The target is MORN repeat-containing protein 2.

Target sequence: MSEESGLSDEGPRKVSYIFPNGDSYEGESIKSESGVVMRSGPGTQISANGVVYTGDWQEDQMNGRGTVAYPSGAIYEGELKDNRYHGRGTYTFPDGSKYTGAFFNNRLEGEGTFTCPKGLVWTGDFHGKAALGLKLQHNF

Starting minibinder, the first reference: QEVVVRLNVNDDDDDDDDGPPLLLLPILRVFSRLVLAGVKRARVEYVDDDGEERAYRLSKGEITYEQ

Computed backbone of the complex, before any changes:
């Protein structure tokens, strides 16, 4: 007969859990005074739709640094806040083209660099869907 | 001589609104292919979510947004 909550301590603990929606989590968690367990610290979540996040968590949200891998083969590596791309990061398409730069709330915001698979580099200041002038840099 | 490309950006995996709306990046992939093919001037046109026609223009190694 197993003890249900008698083994918790104040620090983070490793858990392995499958949510009702089919998402799975393996990583660190914390437990509130009321007994609510939350993802917090390093962990990996596999979403039911095949998206895989490995990185930092804070109170059930992706927060800190991490990697999001999509079923298409696209990959985000960088900073996240409240489940969104935020801060510095790199988004890589399946064909190998990539953007490295600033993100805010899942949008491109600020200076960044886009590199195509053949090595052409576009650099400039990005604002959501708009850019004020992206310049082709030398190949390399 | 300006090459014009029209993109449909409203159909790319739009089932999940949690997906990243990084629409400028597919446009940059198009311009990169055009530059590699020797194109010096080009315009990529699309219709945004509000039904407005938008474009980016390549000229002299620079891409600018047109409203």
């Amino acid at each position: 007969m197993s003890e249900e909550s008698g083994l918790s301590d104040e620090g983070p603990r490793k858990v392995s859990y499958i949510f009702p929606n089919g998402d799975s989590y393996e990583g660190e968690s914390i437990k509130s005074e009321s007994g609510v367990v939350m993802r917090s610290g390093p962990g990996t979540q596999i979403s039911a739709n095949g998206v895989v996040y490995t990185g930092d968590w804070q109170e059930d949200q992706m927060n800190g640094r991490g990697t999001v891998a999509y079923p298409s083969g696209a990959i985000y590596e960088g900073e996240l806040k409240d489940n969104r791309y935020h801060g510095r990061g790199t988004y890589t398409f399946p064909d190998g083209s990539k953007y490295t730069g600033a993100f805010f709330n899942n949008r491109l915001e600020g200076e960044g660099t886009f590199t195509c698979p053949k090595g052409l580099v576009w650099t400039g200041d990005f604002h959501g869907k708009a850019a004020l002038g992206l310049k082709l840099q030398h190949n390399f | 001589q300006e090459v014009v490309v029209r993109l449909n950006v409203n159909d790319d995996d739009d089932d999940d609104d949690d997906g990243p709306p990084l629409l400028l990046l597919p446009i940059l992939r198009v311009f990169s292919r055009l530059v590699l093919a020797g194109v010096k001037r080009a315009r990529v046109e699309y219709v945004d979510d509000d039904g407005e026609e938008r474009a980016y223009r390549l000229s002299k190694g620079e891409i600018t947004y047109e409203q």

All structures and binding effects described here come from computational prediction rather than measurement.

## Mutant 1

Problem: What happens when the binder changes leucine 28 to tyrosine, glutamate 62 to leucine and isoleucine 63 to glutamine?

Solution: The mutant greatly underperforms in silico and is dropped. In the reference, Leu28 rests against target Phe114, Phe126 and Leu134, Glu62 against target Lys135, and Ile63 against target Trp122. Adding polar groups at two hydrophobic contacts may be costly, but the mutant cannot be placed reliably.

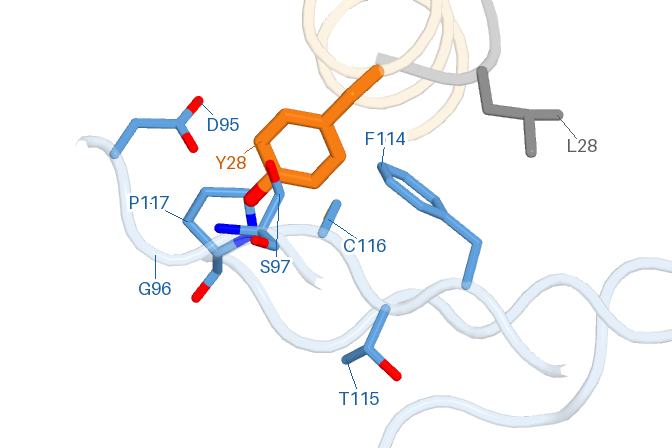
Leucine 28 to tyrosine is overlaid on the reference pose, with the old side chain gray, the new one orange and target residues, including Asp95, Phe114 and Cys116, blue. Each close-up shows one of several predicted models, with close polar atoms joined by dashes; the text goes by what most predictions agree on, which may be fewer bonds.

## Mutant 2

Problem: How does the binder's helix respond to leucine 28 to phenylalanine and valine 35 to isoleucine?

Solution: The pair is expected to reduce affinity, so the reference stays. Phe28 keeps the same partners, and Ile35 still meets target Leu120 and Trp122. Contacts are even gained elsewhere, leaving the decline unexplained.

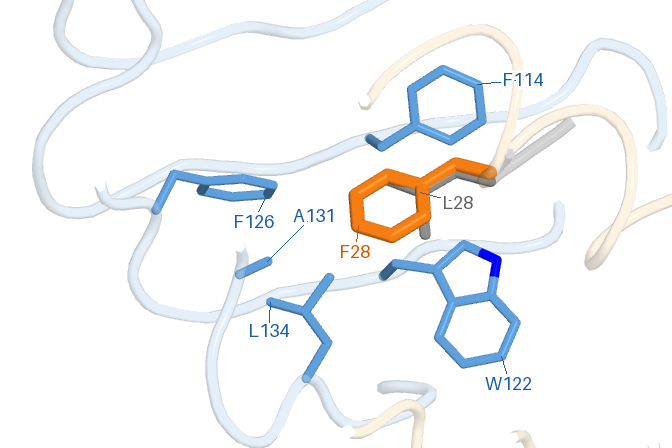
Leucine 28 to phenylalanine appears beside target Phe114, Trp122, Phe126 and Leu134.

## Mutant 3

Problem: What follows from leucine 28 to threonine, tyrosine 56 to tryptophan, glycine 61 to asparagine and tyrosine 65 to phenylalanine?

Solution: Predicted affinity falls sharply, and nothing is kept. No trustworthy pose emerges. Small, polar threonine may suit the hydrophobic surroundings of binder position 28 poorly, and replacing Gly61 could disturb its backbone hydrogen bond to target Leu136.

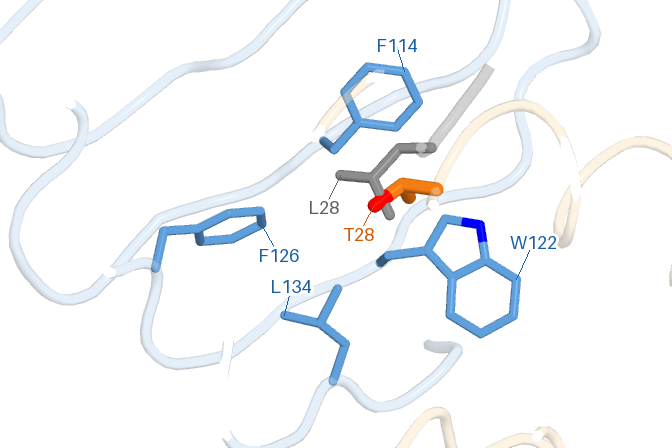
Target Phe114, Trp122, Phe126 and Leu134 are drawn with leucine 28 to threonine.

## Mutant 4

Problem: What do leucine 24 to valine, proline 26 to arginine and leucine 28 to isoleucine do in the helix?

Solution: This mutant outperforms in silico and becomes the reference. Ile28 retains leucine's partners and adds target Trp122, while Val24 keeps target Phe126 and adds Ala131. Arg26 makes no steady contact, though removing proline may help the helix. The individual contributions cannot be separated.

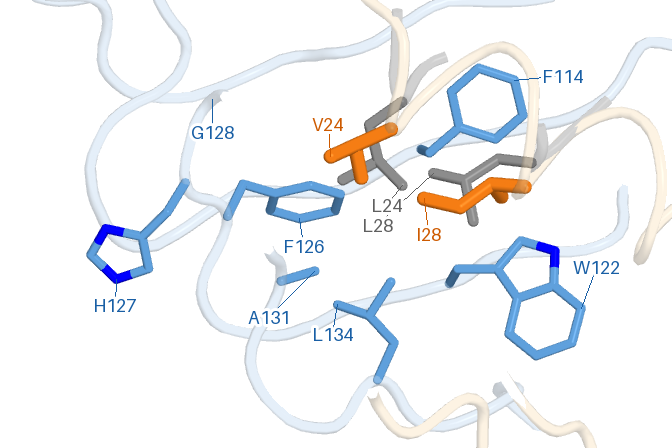
Leucine 28 to isoleucine and leucine 24 to valine appear with target Phe114, Trp122, Phe126 and Ala131.

## Mutant 5

Problem: How do isoleucine 28 to valine, valine 35 to proline and valine 47 to isoleucine fare?

Solution: They underperform badly in silico and are discarded. Without a dependable pose, the causes are conjectural: valine shortens a well-packed side chain at binder position 28, and proline, lacking a backbone amide hydrogen, may distort the helix beside target Leu120 and Trp122.

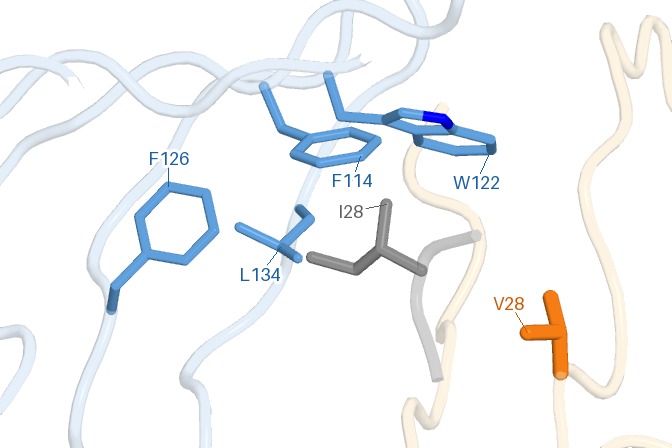
Isoleucine 28 to valine is overlaid on the reference pose near target Phe114, Trp122 and Phe126.

## Mutant 6

Problem: What is the effect of aspartate 17 to isoleucine and proline 20 to tyrosine in the binder's loop?

Solution: Reduced affinity is expected, and the reference stands. Position 17 trades target Phe93 for Tyr91, while position 20 leaves target Tyr85 and Asn106 for Leu108. Binder Arg29 also loses target Phe93. Proline's rigidity may help position this loop.

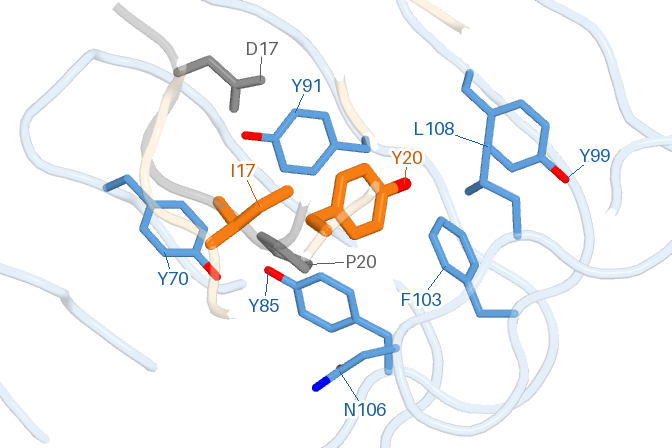
Proline 20 to tyrosine and aspartate 17 to isoleucine appear with target Tyr85, Tyr91, Asn106 and Leu108.

## Mutant 7

Problem: What comes of leucine 25 to lysine, arginine 29 to asparagine and tyrosine 56 to phenylalanine?

Solution: The combination underperforms in silico and is set aside. Lys25 gains a salt bridge to target Asp95 but abandons Tyr99 and Leu108. Asn29 offers Asp95 a hydrogen bond in place of arginine's salt bridge, and Phe56 lacks the hydroxyl that bonded to the target backbone. The new charge pair apparently cannot offset these losses.

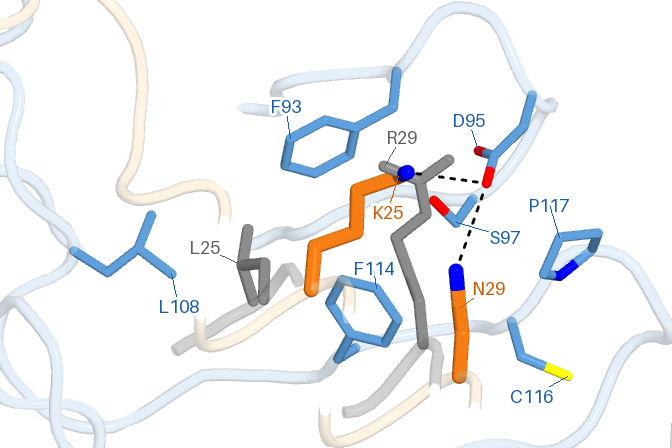
Leucine 25 to lysine and arginine 29 to asparagine appear near target Phe93, Asp95 and Phe114.

## Mutant 8

Problem: How does the design respond to aspartate 18 to glycine and valine 24 to leucine?

Solution: Predicted affinity is essentially unchanged, and neither is retained. Gly18 gives up hydrogen bonds to target Ser72, while Leu24 touches target Phe126 and Ala131 as valine does. A new salt bridge from binder Arg33 to target Asp95 may compensate.

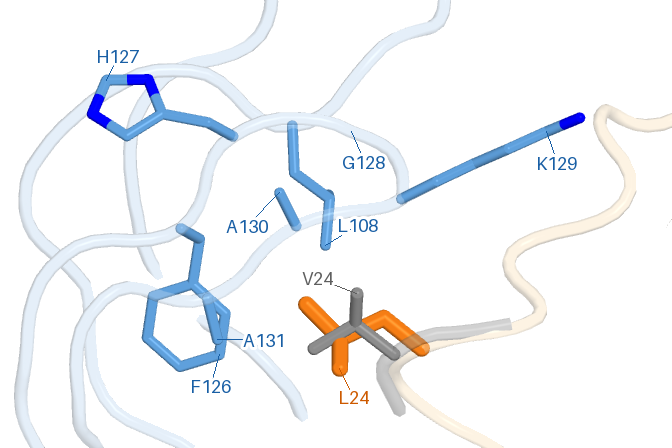
Valine 24 to leucine is shown by target Leu108, Phe126 and Ala131.

## Mutant 9

Problem: What results from glycine 19 to alanine and isoleucine 27 to valine?

Solution: These replacements are expected to enhance affinity, and both enter the reference. Ala19 exchanges a backbone hydrogen bond to target Tyr91 for packing against Tyr70, and its methyl group may also stiffen the loop. Helix position 27 has no steady contact either way. Elsewhere, binder Asp50 gains a salt bridge to target Lys129, and Arg26 reaches target Phe93.

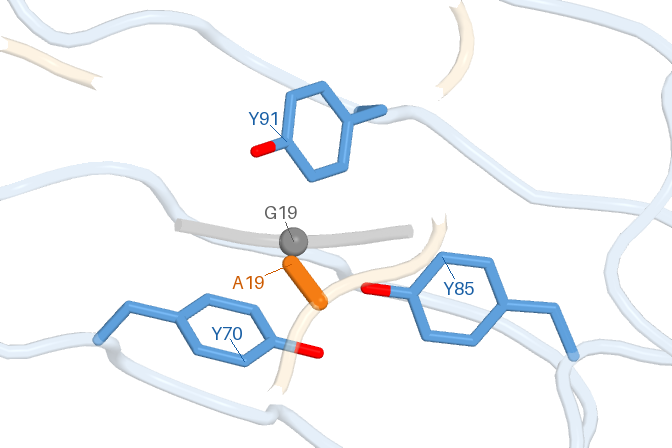
Target Tyr70, Tyr85 and Tyr91 accompany glycine 19 to alanine.

## Mutant 10

Problem: How do arginine 26 to methionine, leucine 36 to methionine and tyrosine 46 to glutamine perform?

Solution: They underperform by a wide margin in silico and are dropped. The binder shifts, with position 26 losing target Phe93 and position 36 losing target Lys118 and Leu120. Strand residue Tyr46 only grazes target Lys129, and Gln46 has no lasting partner. No single replacement can be blamed.

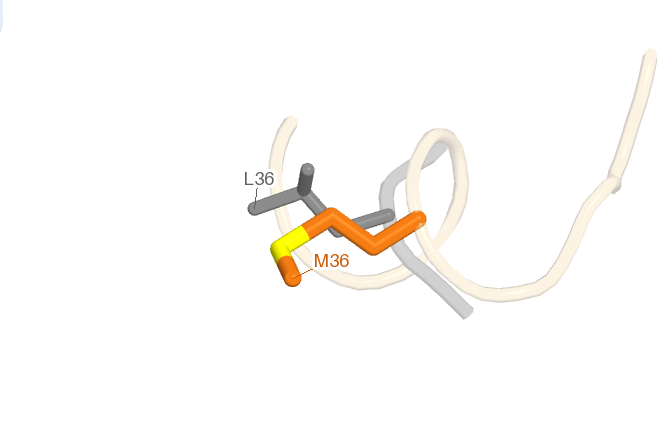
Leucine 36 to methionine is shown with the old binder overlaid on the new pose and no target residue close enough to draw.

## Mutant 11

Problem: What happens to the loop with proline 20 to alanine and leucine 22 to glycine?

Solution: A large reduction in affinity is expected, so the reference holds. Gly22 has no side chain to cover target Tyr91 and Leu108, and position 20 moves from target Tyr85 and Asn106 to Tyr91. Lost hydrophobic packing and a floppier loop are plausible causes.

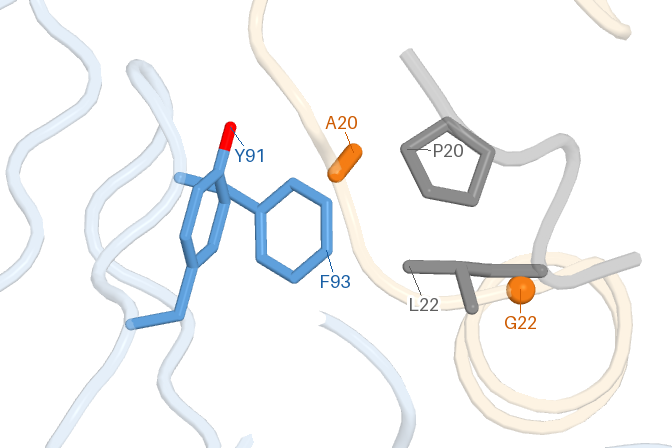
Proline 20 to alanine and leucine 22 to glycine appear by target Tyr91 and Phe93, with the old binder overlaid on the new pose.

## Mutant 12

Problem: What is the effect of aspartate 17 to serine and tyrosine 65 to phenylalanine?

Solution: The mutant roughly ties in silico and is not adopted. Neither residue at loop position 17 engages the target steadily, and either ring at strand position 65 merely brushes target Ala131, suggesting the hydroxyl matters little.

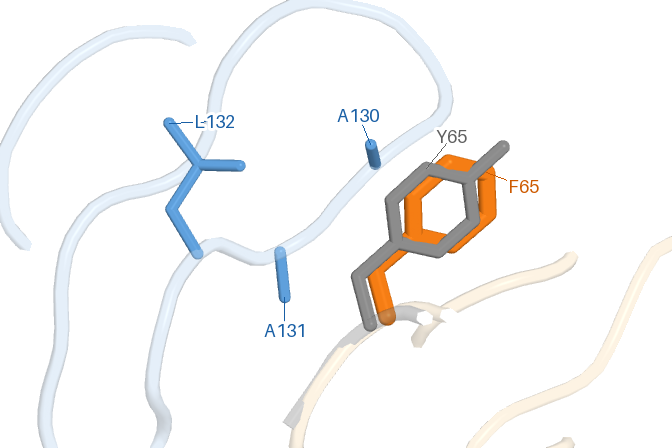
Tyrosine 65 to phenylalanine appears beside target Ala130, Ala131 and Leu132.

## Mutant 13

Problem: How do aspartate 15 to valine, leucine 36 to alanine and tyrosine 65 to phenylalanine fare together?

Solution: The trio outperforms in silico and is carried forward. Phe65 now settles against target Ala130, Ala36 largely withdraws from target Lys118 and Leu120, and position 15 remains without a steady partner. The contacts do not clearly explain the gain, since Phe65 also appears in the neutral mutant 12.

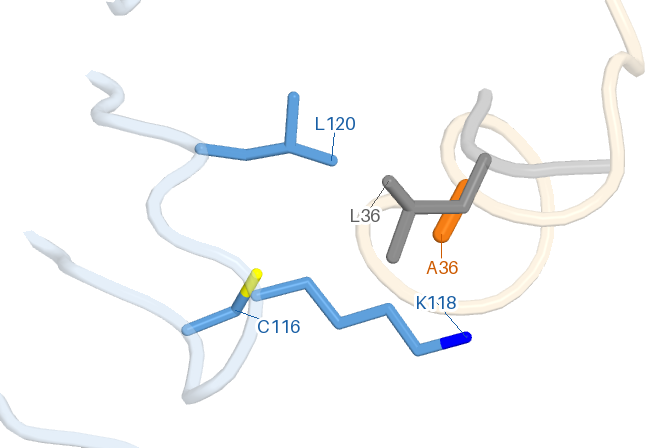
Leucine 36 to alanine is shown near target Cys116, Lys118 and Leu120.

## Mutant 14

Problem: What follows from leucine 7 to tyrosine, valine 35 to leucine, tyrosine 56 to alanine and leucine 58 to methionine?

Solution: Enhanced affinity is expected, and all four join the reference. The longer Leu35 keeps target Leu120 and Trp122 and reaches Leu136. In the strands, Met58 preserves contact with target Trp122, Ile63 regains packing against target Leu134, and position 7 stays uninvolved. Fuller hydrophobic coverage may outweigh losing Tyr56's hydrogen bonds to the target backbone.

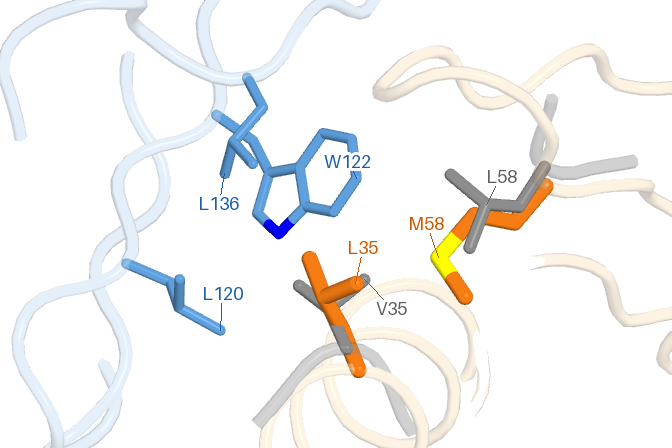
Valine 35 to leucine and leucine 58 to methionine appear with target Leu120, Trp122 and Leu136.

## Mutant 15

Problem: What do aspartate 16 to tyrosine, valine 24 to tyrosine and phenylalanine 65 to tryptophan do?

Solution: In silico they underperform severely, and none is kept. Tyr16 trades hydrogen bonds with target Ser72 for others with Asn49. Tyr24 bonds to the target backbone but leaves Leu108 and Phe126, and Trp65 loses target Ala130. The new polar contacts seem a poor substitute for the hydrophobic packing lost.

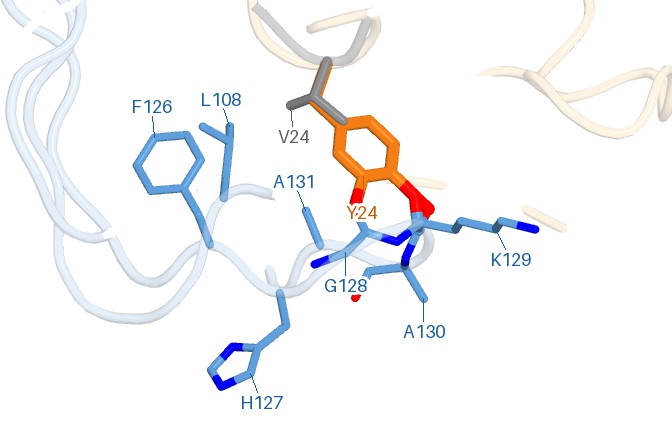
Valine 24 to tyrosine is drawn with target Leu108, Phe126, Lys129 and Ala130.

## Mutant 16

Problem: What results from alanine 19 to tyrosine and isoleucine 63 to lysine?

Solution: The pair is expected to reduce affinity greatly and is rejected. Tyr19 still meets target Tyr70, but Lys63 loses both the close packing against target Trp122 and Leu134 and the backbone hydrogen bond to Leu134. A charge on this hydrophobic patch is the likelier cause, though it is not tested alone.

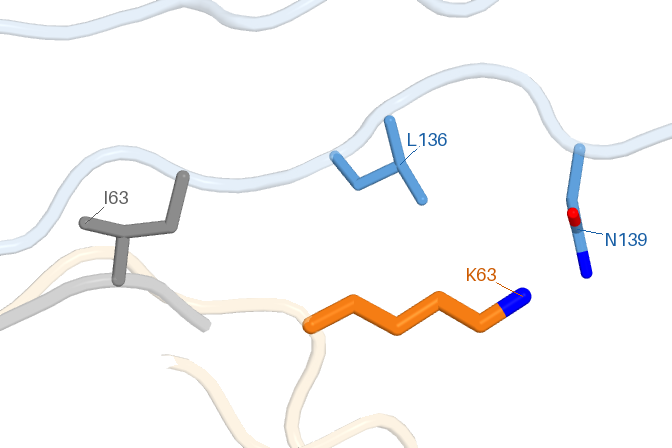
Isoleucine 63 to lysine appears near target Leu136 and Asn139, with the old binder overlaid on the new pose.

## Mutant 17

Problem: How does the binder respond to aspartate 14 to tyrosine, leucine 25 to glutamate, arginine 29 to lysine and leucine 35 to arginine?

Solution: It underperforms heavily in silico, leaving the reference in place. Glu25 loses target Tyr99, Leu108 and Phe114 and sits near Asp95, which probably repels it. Lys29 keeps the salt bridge but not arginine's packing, Arg35 loses target Leu136, and Tyr14 loses target Pro94. The whole pose also shifts.

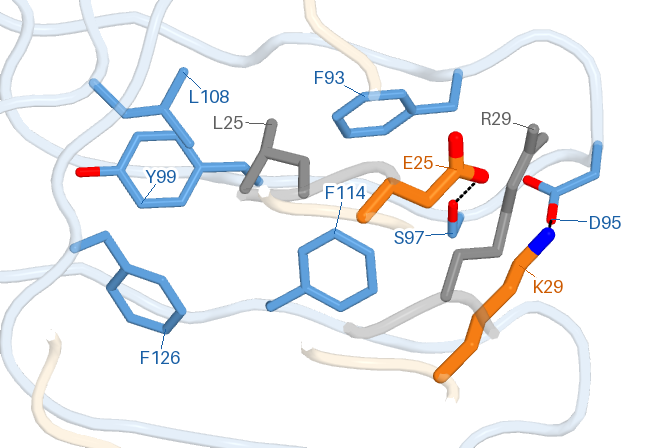
Leucine 25 to glutamate and arginine 29 to lysine appear with target Phe93, Asp95, Tyr99 and Phe114.

## What the predictions favor

Mutant 14 is the best design overall and far outperforms the start in silico.

Final sequence: QEVVVRYNVNDDDDVDDDAPPLLVLRVIRVFSRLLAAGVKRARVEYVDDDGEERAARMSKGEITFEQ

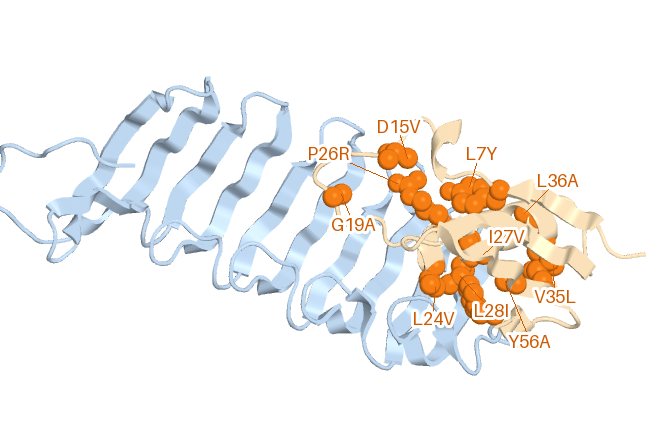
The final complex shows the target in pale blue, the binder in pale orange and side chains that differ from the start as orange spheres.

The predictions favor a helix that lays aliphatic side chains across the target's aromatic-rich strands. Binder Leu25 covers target Phe93, Tyr99, Leu108 and Phe114; Ile28 spans target Phe114, Trp122, Phe126 and Leu134; and Leu35 meets target Leu120, Trp122 and Leu136. Position 24 accepts valine or leucine. Alongside them, binder Arg29 pairs with target Asp95, and Ser32 hydrogen-bonds to target Trp122.

In the binder's loop, the favored designs have rigid Pro20, small Ala19 and hydrophobic Leu22. In its strands, hydrophobic residues at 58 and 63 rest on target Trp122, while Gly61 and Ile63 bond backbone to backbone with target Leu136 and Leu134. Acidic binder residues 48 and 50 complement target Lys129, and large side chains at 36 and 56 appear dispensable.

Because replacements come in groups, the warnings are inferences. The predictions disfavor charges at binder positions 25 and 63, aromatic or smaller residues at 28, tyrosine at 24, proline or arginine at 35, and the loss of Pro20 or Leu22.